Side-chain substitutions in a minibinder against an extradiol dioxygenase

The starting design was a helical minibinder of 76 residues that sat with its first and third helices against a mostly helical patch on an extradiol dioxygenase from Alphaproteobacteria. All structures and binding effects here were computed rather than measured, so they may be mistaken.

Target sequence: MSGASLFMVSVMVPAMDAAIAHYVGDWGFVVAQDSVHDSGHRWVEVAPDGGARLRLVEARTDAERAVIGQQVADRVAFFIRVANFDSAIARWHSNGIEIAEPPRSETYGRVAVLRDKFGNRWDAFDAEPVGQS

Starting binder: SRKAIDKVFTDYVESSKKRLGVPASLEKKVEQLFAAARRNVAEGTPGAMRKFKESANQLIDILQELENADKRRRGQ

Here is the predicted structure of the unmutated complex.
Amino acid sequence: MSGASLFMVSVMVPAMDAAIAHYVGDWGFVVAQDSVHDSGHRWVEVAPDGGARLRLVEARTDAERAVIGQQVADRVAFFIRVANFDSAIARWHSNGIEIAEPPRSETYGRVAVLRDKFGNRWDAFDAEPVGQS
Amino acid sequence: SRKAIDKVFTDYVESSKKRLGVPASLEKKVEQLFAAARRNVAEGTPGAMRKFKESANQLIDILQELENADKRRRGQ
Repeated sequence: MSGASLFMVSVMVPAMDAAIAHYVGDWGFVVAQDSVHDSGHRWVEVAPDGGARLRLVEARTDAERAVIGQQVADRVAFFIRVANFDSAIARWHSNGIEIAEPPRSETYGRVAVLRDKFGNRWDAFDAEPVGQS
Repeated sequence: SRKAIDKVFTDYVESSKKRLGVPASLEKKVEQLFAAARRNVAEGTPGAMRKFKESANQLIDILQELENADKRRRGQ
């Protein structure tokens, strides 16, 4: 392997504090970084416990606002693996996260599609290896 | 919708209780959290929904811990 790993991807959001409240409060992510650079620019990263990070980018122009929830058009933008599928779906939905497509069984595991507050679609899946109990 | 939230939550709780069993030491707490969550989602005001979220997450935490303990007992 080259030793490279994907560390972080960006998500465009309409307001920084609302986005933090959503991903932390509703998704259960943690704030990995929240700092103000010398330029005055705020830098915020959130992540599930262990894994790639989301850099929250507050939209400032009409062009940027237009891509909120549309970074991959109407396709799935993010994929999140969960250790306990049923508890994750129940928790997220109880927190107000929309189930856009109900859970289904696939050969590689169970999958559901969630929609976050900003319109991004997420595939949530448990992806248990075949032959394990 | 509130009805959809209530249904998904209730189905998860009842299925988990049946599959895992609730230890006697936790039965009262589980019953109290479940009843509180159901009452608040039925009320549906913004304040009630905040209380629902709190009770639901606490109950889900308990059931998730029971699931994890069950996996350990079965040899993970």

On binder helix 1, Ile5 and Val8 rested against target His93, while Tyr12 lay across target Asp86, Ser87 and Ala90. On helix 3, Phe52 leaned on target Ser94, and Ile60 covered target Ser87, Ala90 and Arg91. Helix 3 also supplied the polar links. Lys53 formed a salt bridge with target Asp26, Lys71 hydrogen-bonded to target Asn84, and Asn57, Asp61 and Gln64 converged on target Arg91. Each step was made on the best design so far, called the baseline, and compared with it.

1. Phe52Leu changed the helix 3 residue that leaned on target Ser94. The substitution made predicted binding much weaker, and it was dropped. The variant could not be placed reliably on the target, so there were no new contacts to inspect. Leucine is hydrophobic but smaller than phenylalanine, and the ring may have been needed to fill space at the interface or between the binder's helices.

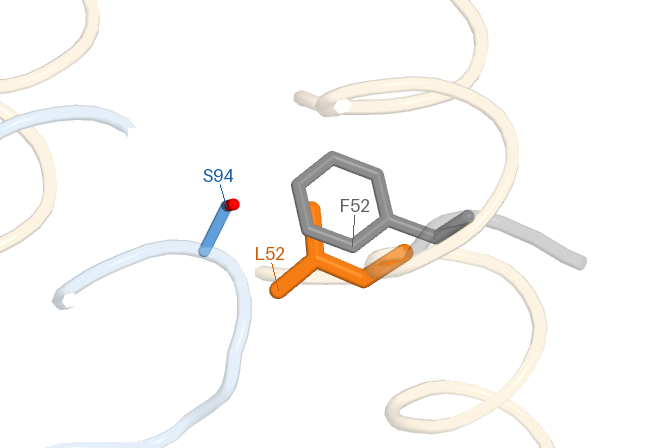
Phe52Leu beside target Ser94, with the old side chain in gray, the new one in orange and the target residue in blue. Each close-up shows one of several predicted models, with close polar atoms joined by dashes; the text follows the consensus of the predictions, so the two can differ.

2. Val8Thr and Tyr12His came together on helix 1, where valine had touched target His93 and tyrosine had covered target Asp86, Ser87 and Ala90. The model suggested that the pair left affinity far lower than before. Both positions kept their neighbours, and Thr8 and His12 added hydrogen bonds to target His93 and Ser87, respectively. Those bonds perhaps failed to repay the cost of taking more polar groups out of water, though neither substitution could be blamed individually.

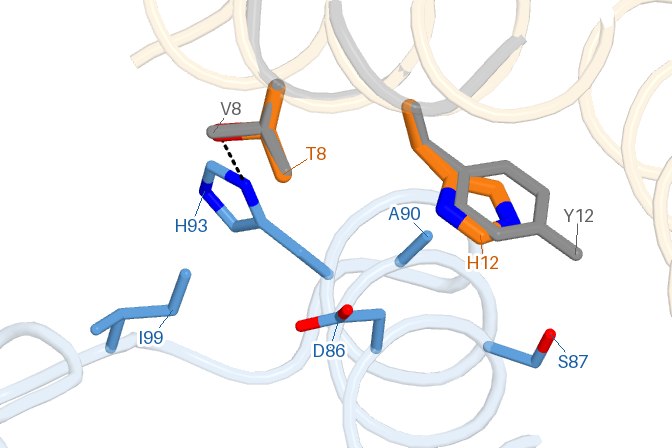
Val8Thr and Tyr12His with target Asp86, Ser87, Ala90, His93 and Ile99.

3. Asn57Asp put a charge on the helix 3 residue that hydrogen-bonded to target Arg91 and Asn95. With this substitution, affinity was expected to decrease. Asp57 formed a salt bridge with Arg91 but lost the link to Asn95. An amide can both donate and accept hydrogen bonds, whereas a carboxylate only accepts. The extra charge may also have added little, since binder Asp61 already paired with that arginine.

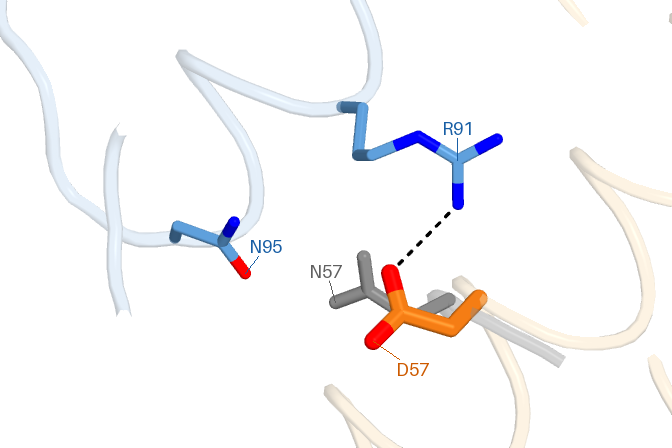
Asn57Asp with target Arg91 and Asn95.

4. Ala56Val enlarged a helix 3 residue that only grazed target Ser94. In the prediction, the variant seemed to bind much less strongly than the baseline. Valine made no more of Ser94 than alanine had. Elsewhere, binder Ile5 came off target His93 and binder Phe52 came off Ser94, although binder Val8 reached target Ile99. The branched side chain probably disturbed how the helices settled onto the surface.

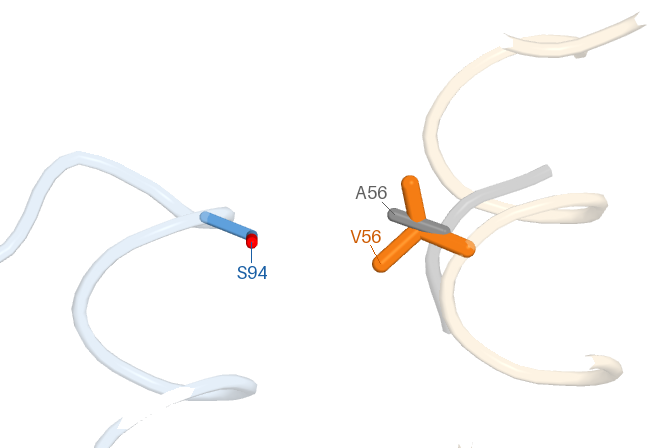
Ala56Val beside target Ser94.

5. Tyr12Glu replaced the ring lying over target Asp86, Ser87 and Ala90 with an acid. When it was applied to the binder, computed binding went down sharply. No dependable arrangement of the complex emerged. A plausible reading is that glutamate removed a broad packing surface while bringing a negative charge close to that of Asp86.

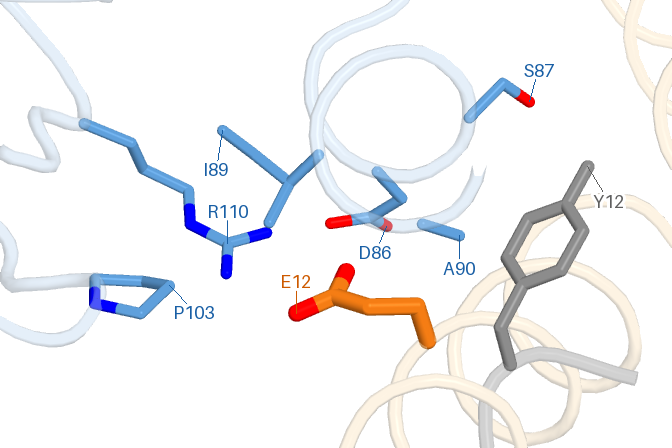
Tyr12Glu among target Asp86, Ser87, Ile89, Ala90, Pro103 and Arg110.

6. Val8Pro and Lys53Gln altered both contact helices. Valine had rested on target His93, while lysine had paired with target Asp26 and lain against target Asn95. Together they made modelled binding far weaker, and the binder's position became uncertain. Proline tends to break helices and glutamine cannot form a salt bridge, so either could have been responsible.

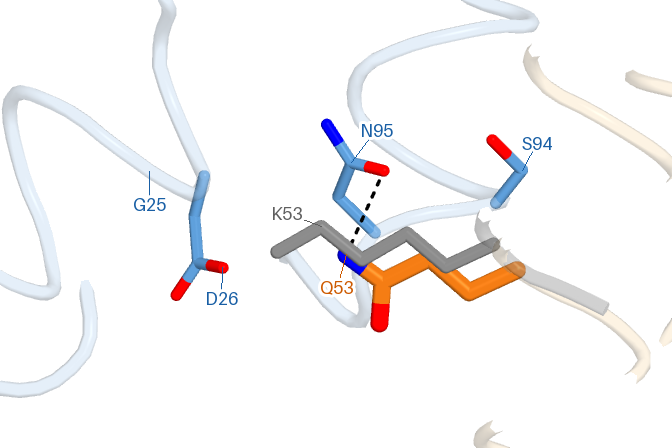
Lys53Gln with target Gly25, Asp26, Ser94 and Asn95.

7. Lys53His changed only the lysine that reached target Asp26 and Asn95. The model indicated that this left affinity much lower than before. Histidine stayed against Asn95 and hydrogen-bonded to the backbone of target Ser94, but the salt bridge was gone. Being shorter and mostly neutral, it apparently could not replace a long, positive side chain opposite Asp26.

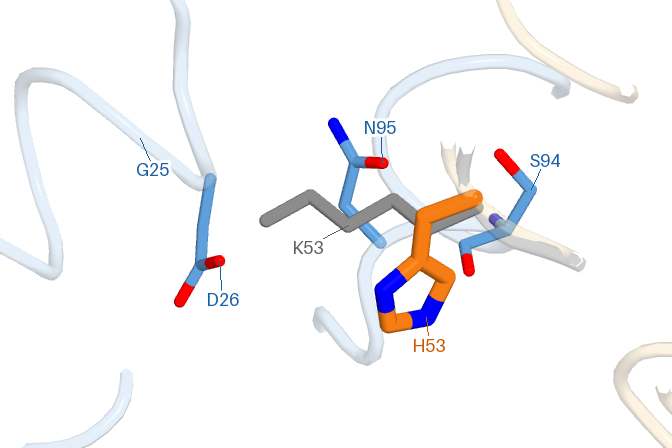
Lys53His with target Gly25, Asp26, Ser94 and Asn95.

8. Ile5Leu and Ile60Phe replaced one isoleucine on target His93 and another over target Ser87, Ala90 and Arg91. With both in place, affinity was predicted to fall steeply. The model settled on no trustworthy binding mode. A rigid ring might have been too bulky at the central position 60, but the leucine's share of the loss remained unknown.

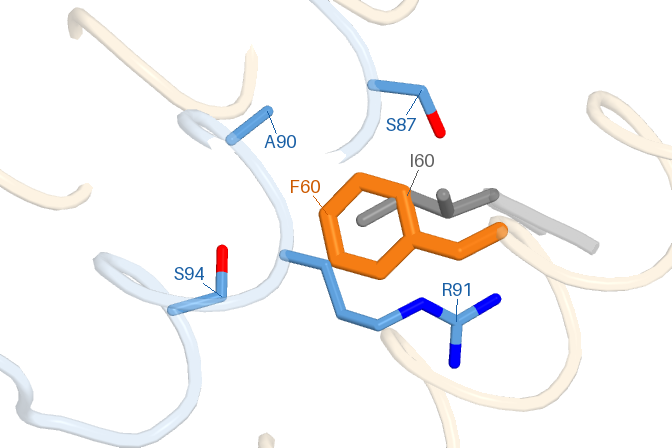
Ile60Phe with target Ser87, Ala90, Arg91 and Ser94.

9. Lys53Arg and Ile60Tyr changed the partner of target Asp26 and the isoleucine covering target Ser87, Ala90 and Arg91. As modelled, this variant appeared to bind less strongly than the baseline. Arg53 kept the salt bridge and added a hydrogen bond to the backbone of target Asn95. Tyr60 left Ser87 and hydrogen-bonded to target Ser94 and the Ala90 backbone, and binder Val8 gained contact with Ala90. However, binder Gln64 and Lys71 lost their hydrogen bonds to target Arg91 and Asn84. The larger ring may have pushed that end of helix 3 away, although the step did not separate the substitutions.

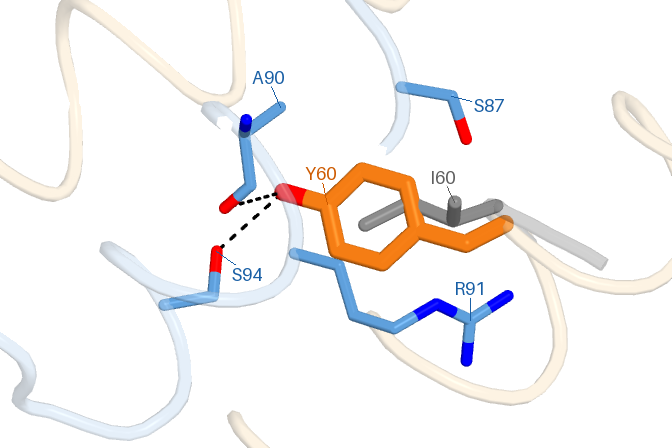
Ile60Tyr with target Ser87, Ala90, Arg91 and Ser94.

10. Ala4Thr, at a helix 1 position that just brushed target His93, was combined with Lys53Ser, opposite target Asp26 and Asn95. When these were applied, predicted binding went down a long way. Thr4 settled against His93 and Ser53 hydrogen-bonded to Asn95, but serine did not engage Asp26. Given the histidine result, the missing salt bridge was the likelier cause.

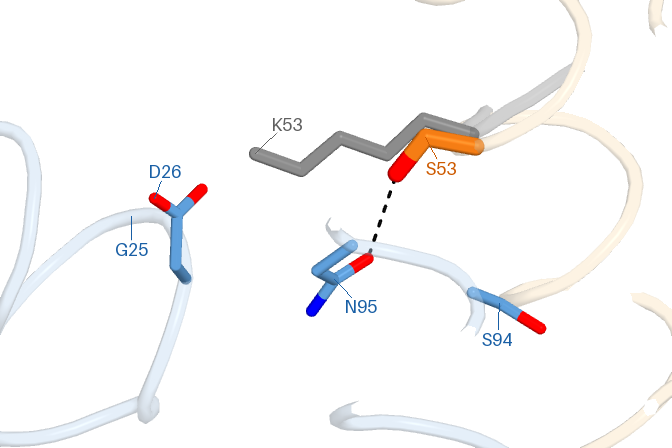
Lys53Ser with target Gly25, Asp26, Ser94 and Asn95.

11. Phe9Lys and Phe52Tyr replaced two rings near target Ser94, the first only skimming it and the second resting on it. The combination made computed binding much weaker. Lys9 engaged target His93 and Ser94, Tyr52 had no consistent target contact, and the binder shifted. Helix 1 gained links to target Asp86 and Pro103, but binder Tyr12 left target Ser87, Lys53 lost its packing against target Asn95, and Asn57 lost its bond to target Arg91. One or both phenylalanines probably helped hold the helices in their original arrangement.

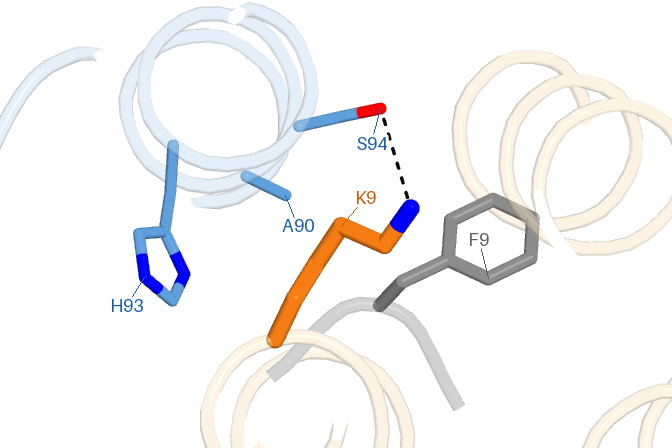
Phe9Lys with target Ala90, His93 and Ser94.

12. Lys53Thr put a short, branched residue in place of the lysine paired with target Asp26. According to the model, it left affinity far below the baseline's. Like histidine, threonine lay against target Asn95 and bonded to the backbone of target Ser94 without engaging Asp26. Again, a local hydrogen bond looked like a poor trade for the charge pair.

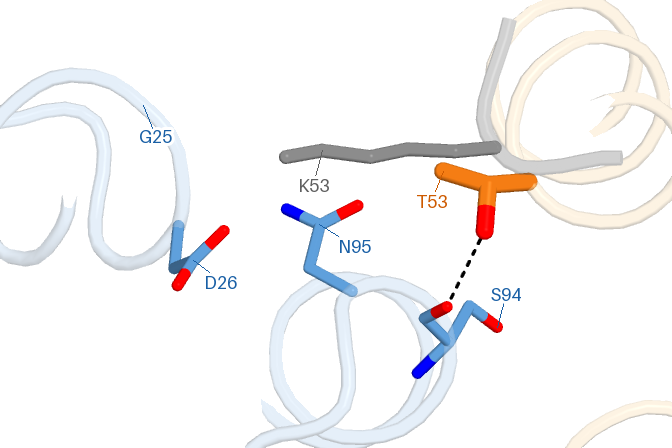
Lys53Thr with target Gly25, Asp26, Ser94 and Asn95.

13. Lys53Tyr placed a large, neutral ring where lysine had met target Asp26 and Asn95. In this case, affinity was expected to decrease greatly. The complex was too uncertain for contacts to be assigned, but the result suggested that size could not stand in for positive charge. The baseline was still the starting design.

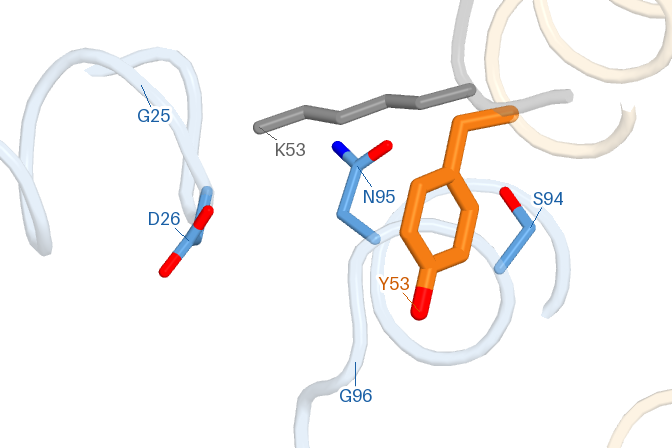
Lys53Tyr with target Gly25, Asp26, Ser94, Asn95 and Gly96.

14. Lys53Arg was paired with Glu54Lys. The old lysine had contacted target Asp26 and Asn95, while the glutamate had no lasting contact with the target. In the prediction, the variant seemed to bind more strongly than the baseline, and both substitutions were carried forward. Arg53 preserved the salt bridge and packing, and added hydrogen bonds to Asn95 and to the backbones of target Gly25 and Asn95. Binder Lys71 also gained a salt bridge with target Glu128. Arginine's broad, hydrogen-donating head plausibly suited this oxygen-rich spot. Lys54 made no steady contact either, but its reversed charge could have contributed, so the credit belonged to the pair.

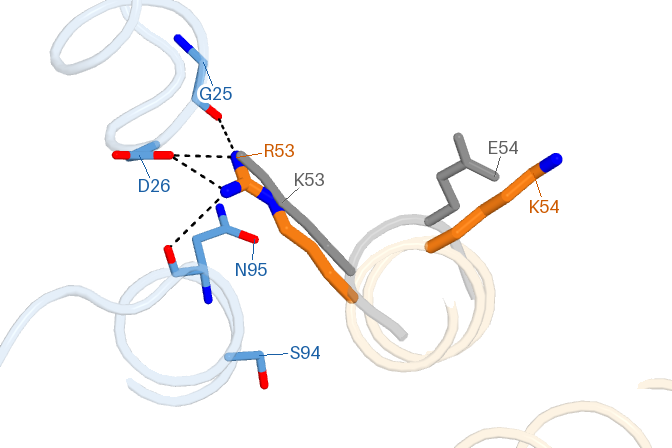
Lys53Arg and Glu54Lys with target Gly25, Asp26, Ser94 and Asn95.

15. Ile5Met and Tyr12Phe were made on the new baseline, where isoleucine touched target His93 and tyrosine covered target Asp86, Ser87 and Ala90. Once they were applied, modelled binding went down heavily. Both new residues kept those neighbours, and Met5 added a backbone hydrogen bond to His93. Yet binder Val8 lost His93, binder Asn68 lost a hydrogen bond to target Asn84, and binder Lys71 lost its bridge to target Glu128. Methionine's flexibility or the missing hydroxyl may have changed the seating, but the local contacts did not explain so large a drop.

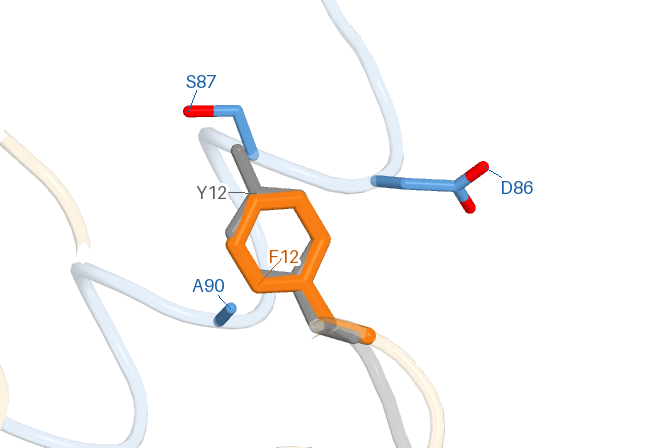
Tyr12Phe with target Asp86, Ser87 and Ala90.

16. Glu67Gln removed the charge from a helix 3 residue that scarcely reached target Asn84. It made essentially no difference to predicted binding and was not kept. Gln67 remained just as marginal, and binder Asn68 lost its hydrogen bond to Asn84. Neither the charge nor that peripheral bond appeared to matter much, unless their effects cancelled.

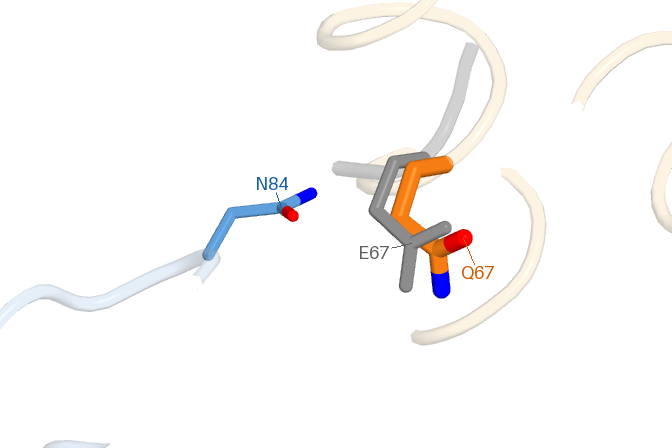
Glu67Gln beside target Asn84.

17. Gln64Arg replaced a glutamine that lay against target Asn84 and Ser87 and hydrogen-bonded to target Arg91. The model suggested that it left affinity far lower than before, and gave no reliable placement for the binder. Arginine would have removed a hydrogen-bond acceptor and set a bulky positive group beside Arg91, so repulsion and crowding were both reasonable explanations.

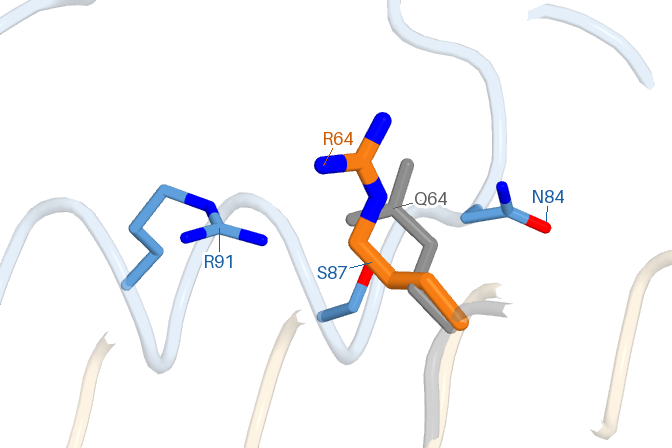
Gln64Arg laid onto the baseline's pose, with target Asn84, Ser87 and Arg91.

18. Val8Phe enlarged the helix 1 residue that rested on target His93. With this substitution, affinity was predicted to increase, and it was kept. Phe8 retained His93 and extended over target Ile89, Ala90, Ile99 and Pro103. The ring probably buried a largely hydrophobic patch that valine had been too small to cover.

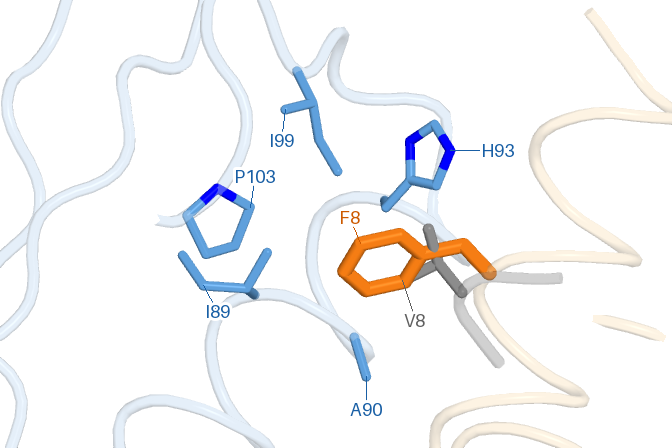
Val8Phe with target Ile89, Ala90, His93, Ile99 and Pro103.

The best design overall carried Val8Phe, Lys53Arg and Glu54Lys. It was predicted to bind far better than the starting design, and its interface was modelled with confidence.

Final binder: SRKAIDKFFTDYVESSKKRLGVPASLEKKVEQLFAAARRNVAEGTPGAMRKFRKSANQLIDILQELENADKRRRGQ

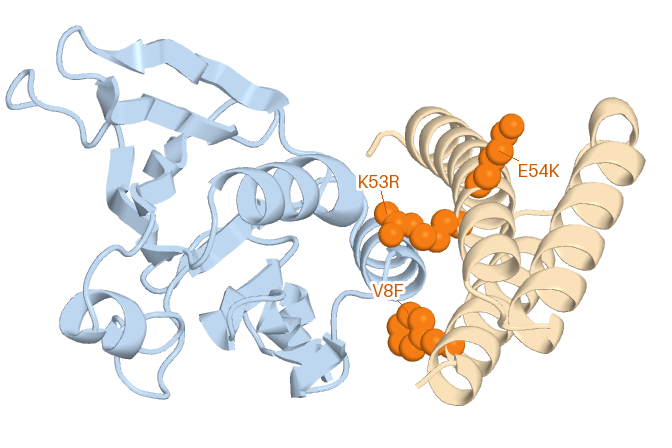
The whole final complex, with the target in pale blue, the binder in pale orange and the side chains that differ from the start as orange spheres.

Taken together, the predictions favored aromatic packing on binder helix 1, with phenylalanine at position 8 for the patch around target His93, Ile89 and Ile99, and tyrosine at 12 over target Asp86, Ser87 and Ala90. On helix 3 they favored a long, positive side chain at 53 facing target Asp26, with arginine doing best when accompanied by Lys54. Target Arg91 was best served by neutral amides at binder positions 57 and 64, next to Asp61, which was never varied. Binder Phe52 and a small Ala56 were preferred beside target Ser94. Ile5 and Ile60 also stayed, though they were only tested in paired substitutions.

The predictions argued against removing the charge at binder position 53, putting an acid at 12 or 57, putting arginine at 64, shrinking 52 or enlarging 56. Less directly, they disfavored aromatic rings at 60 and threonine or proline at 8. New hydrogen bonds did not rescue variants that gave up established contacts, and the predicted gains came where a side chain kept its existing partners and reached additional ones.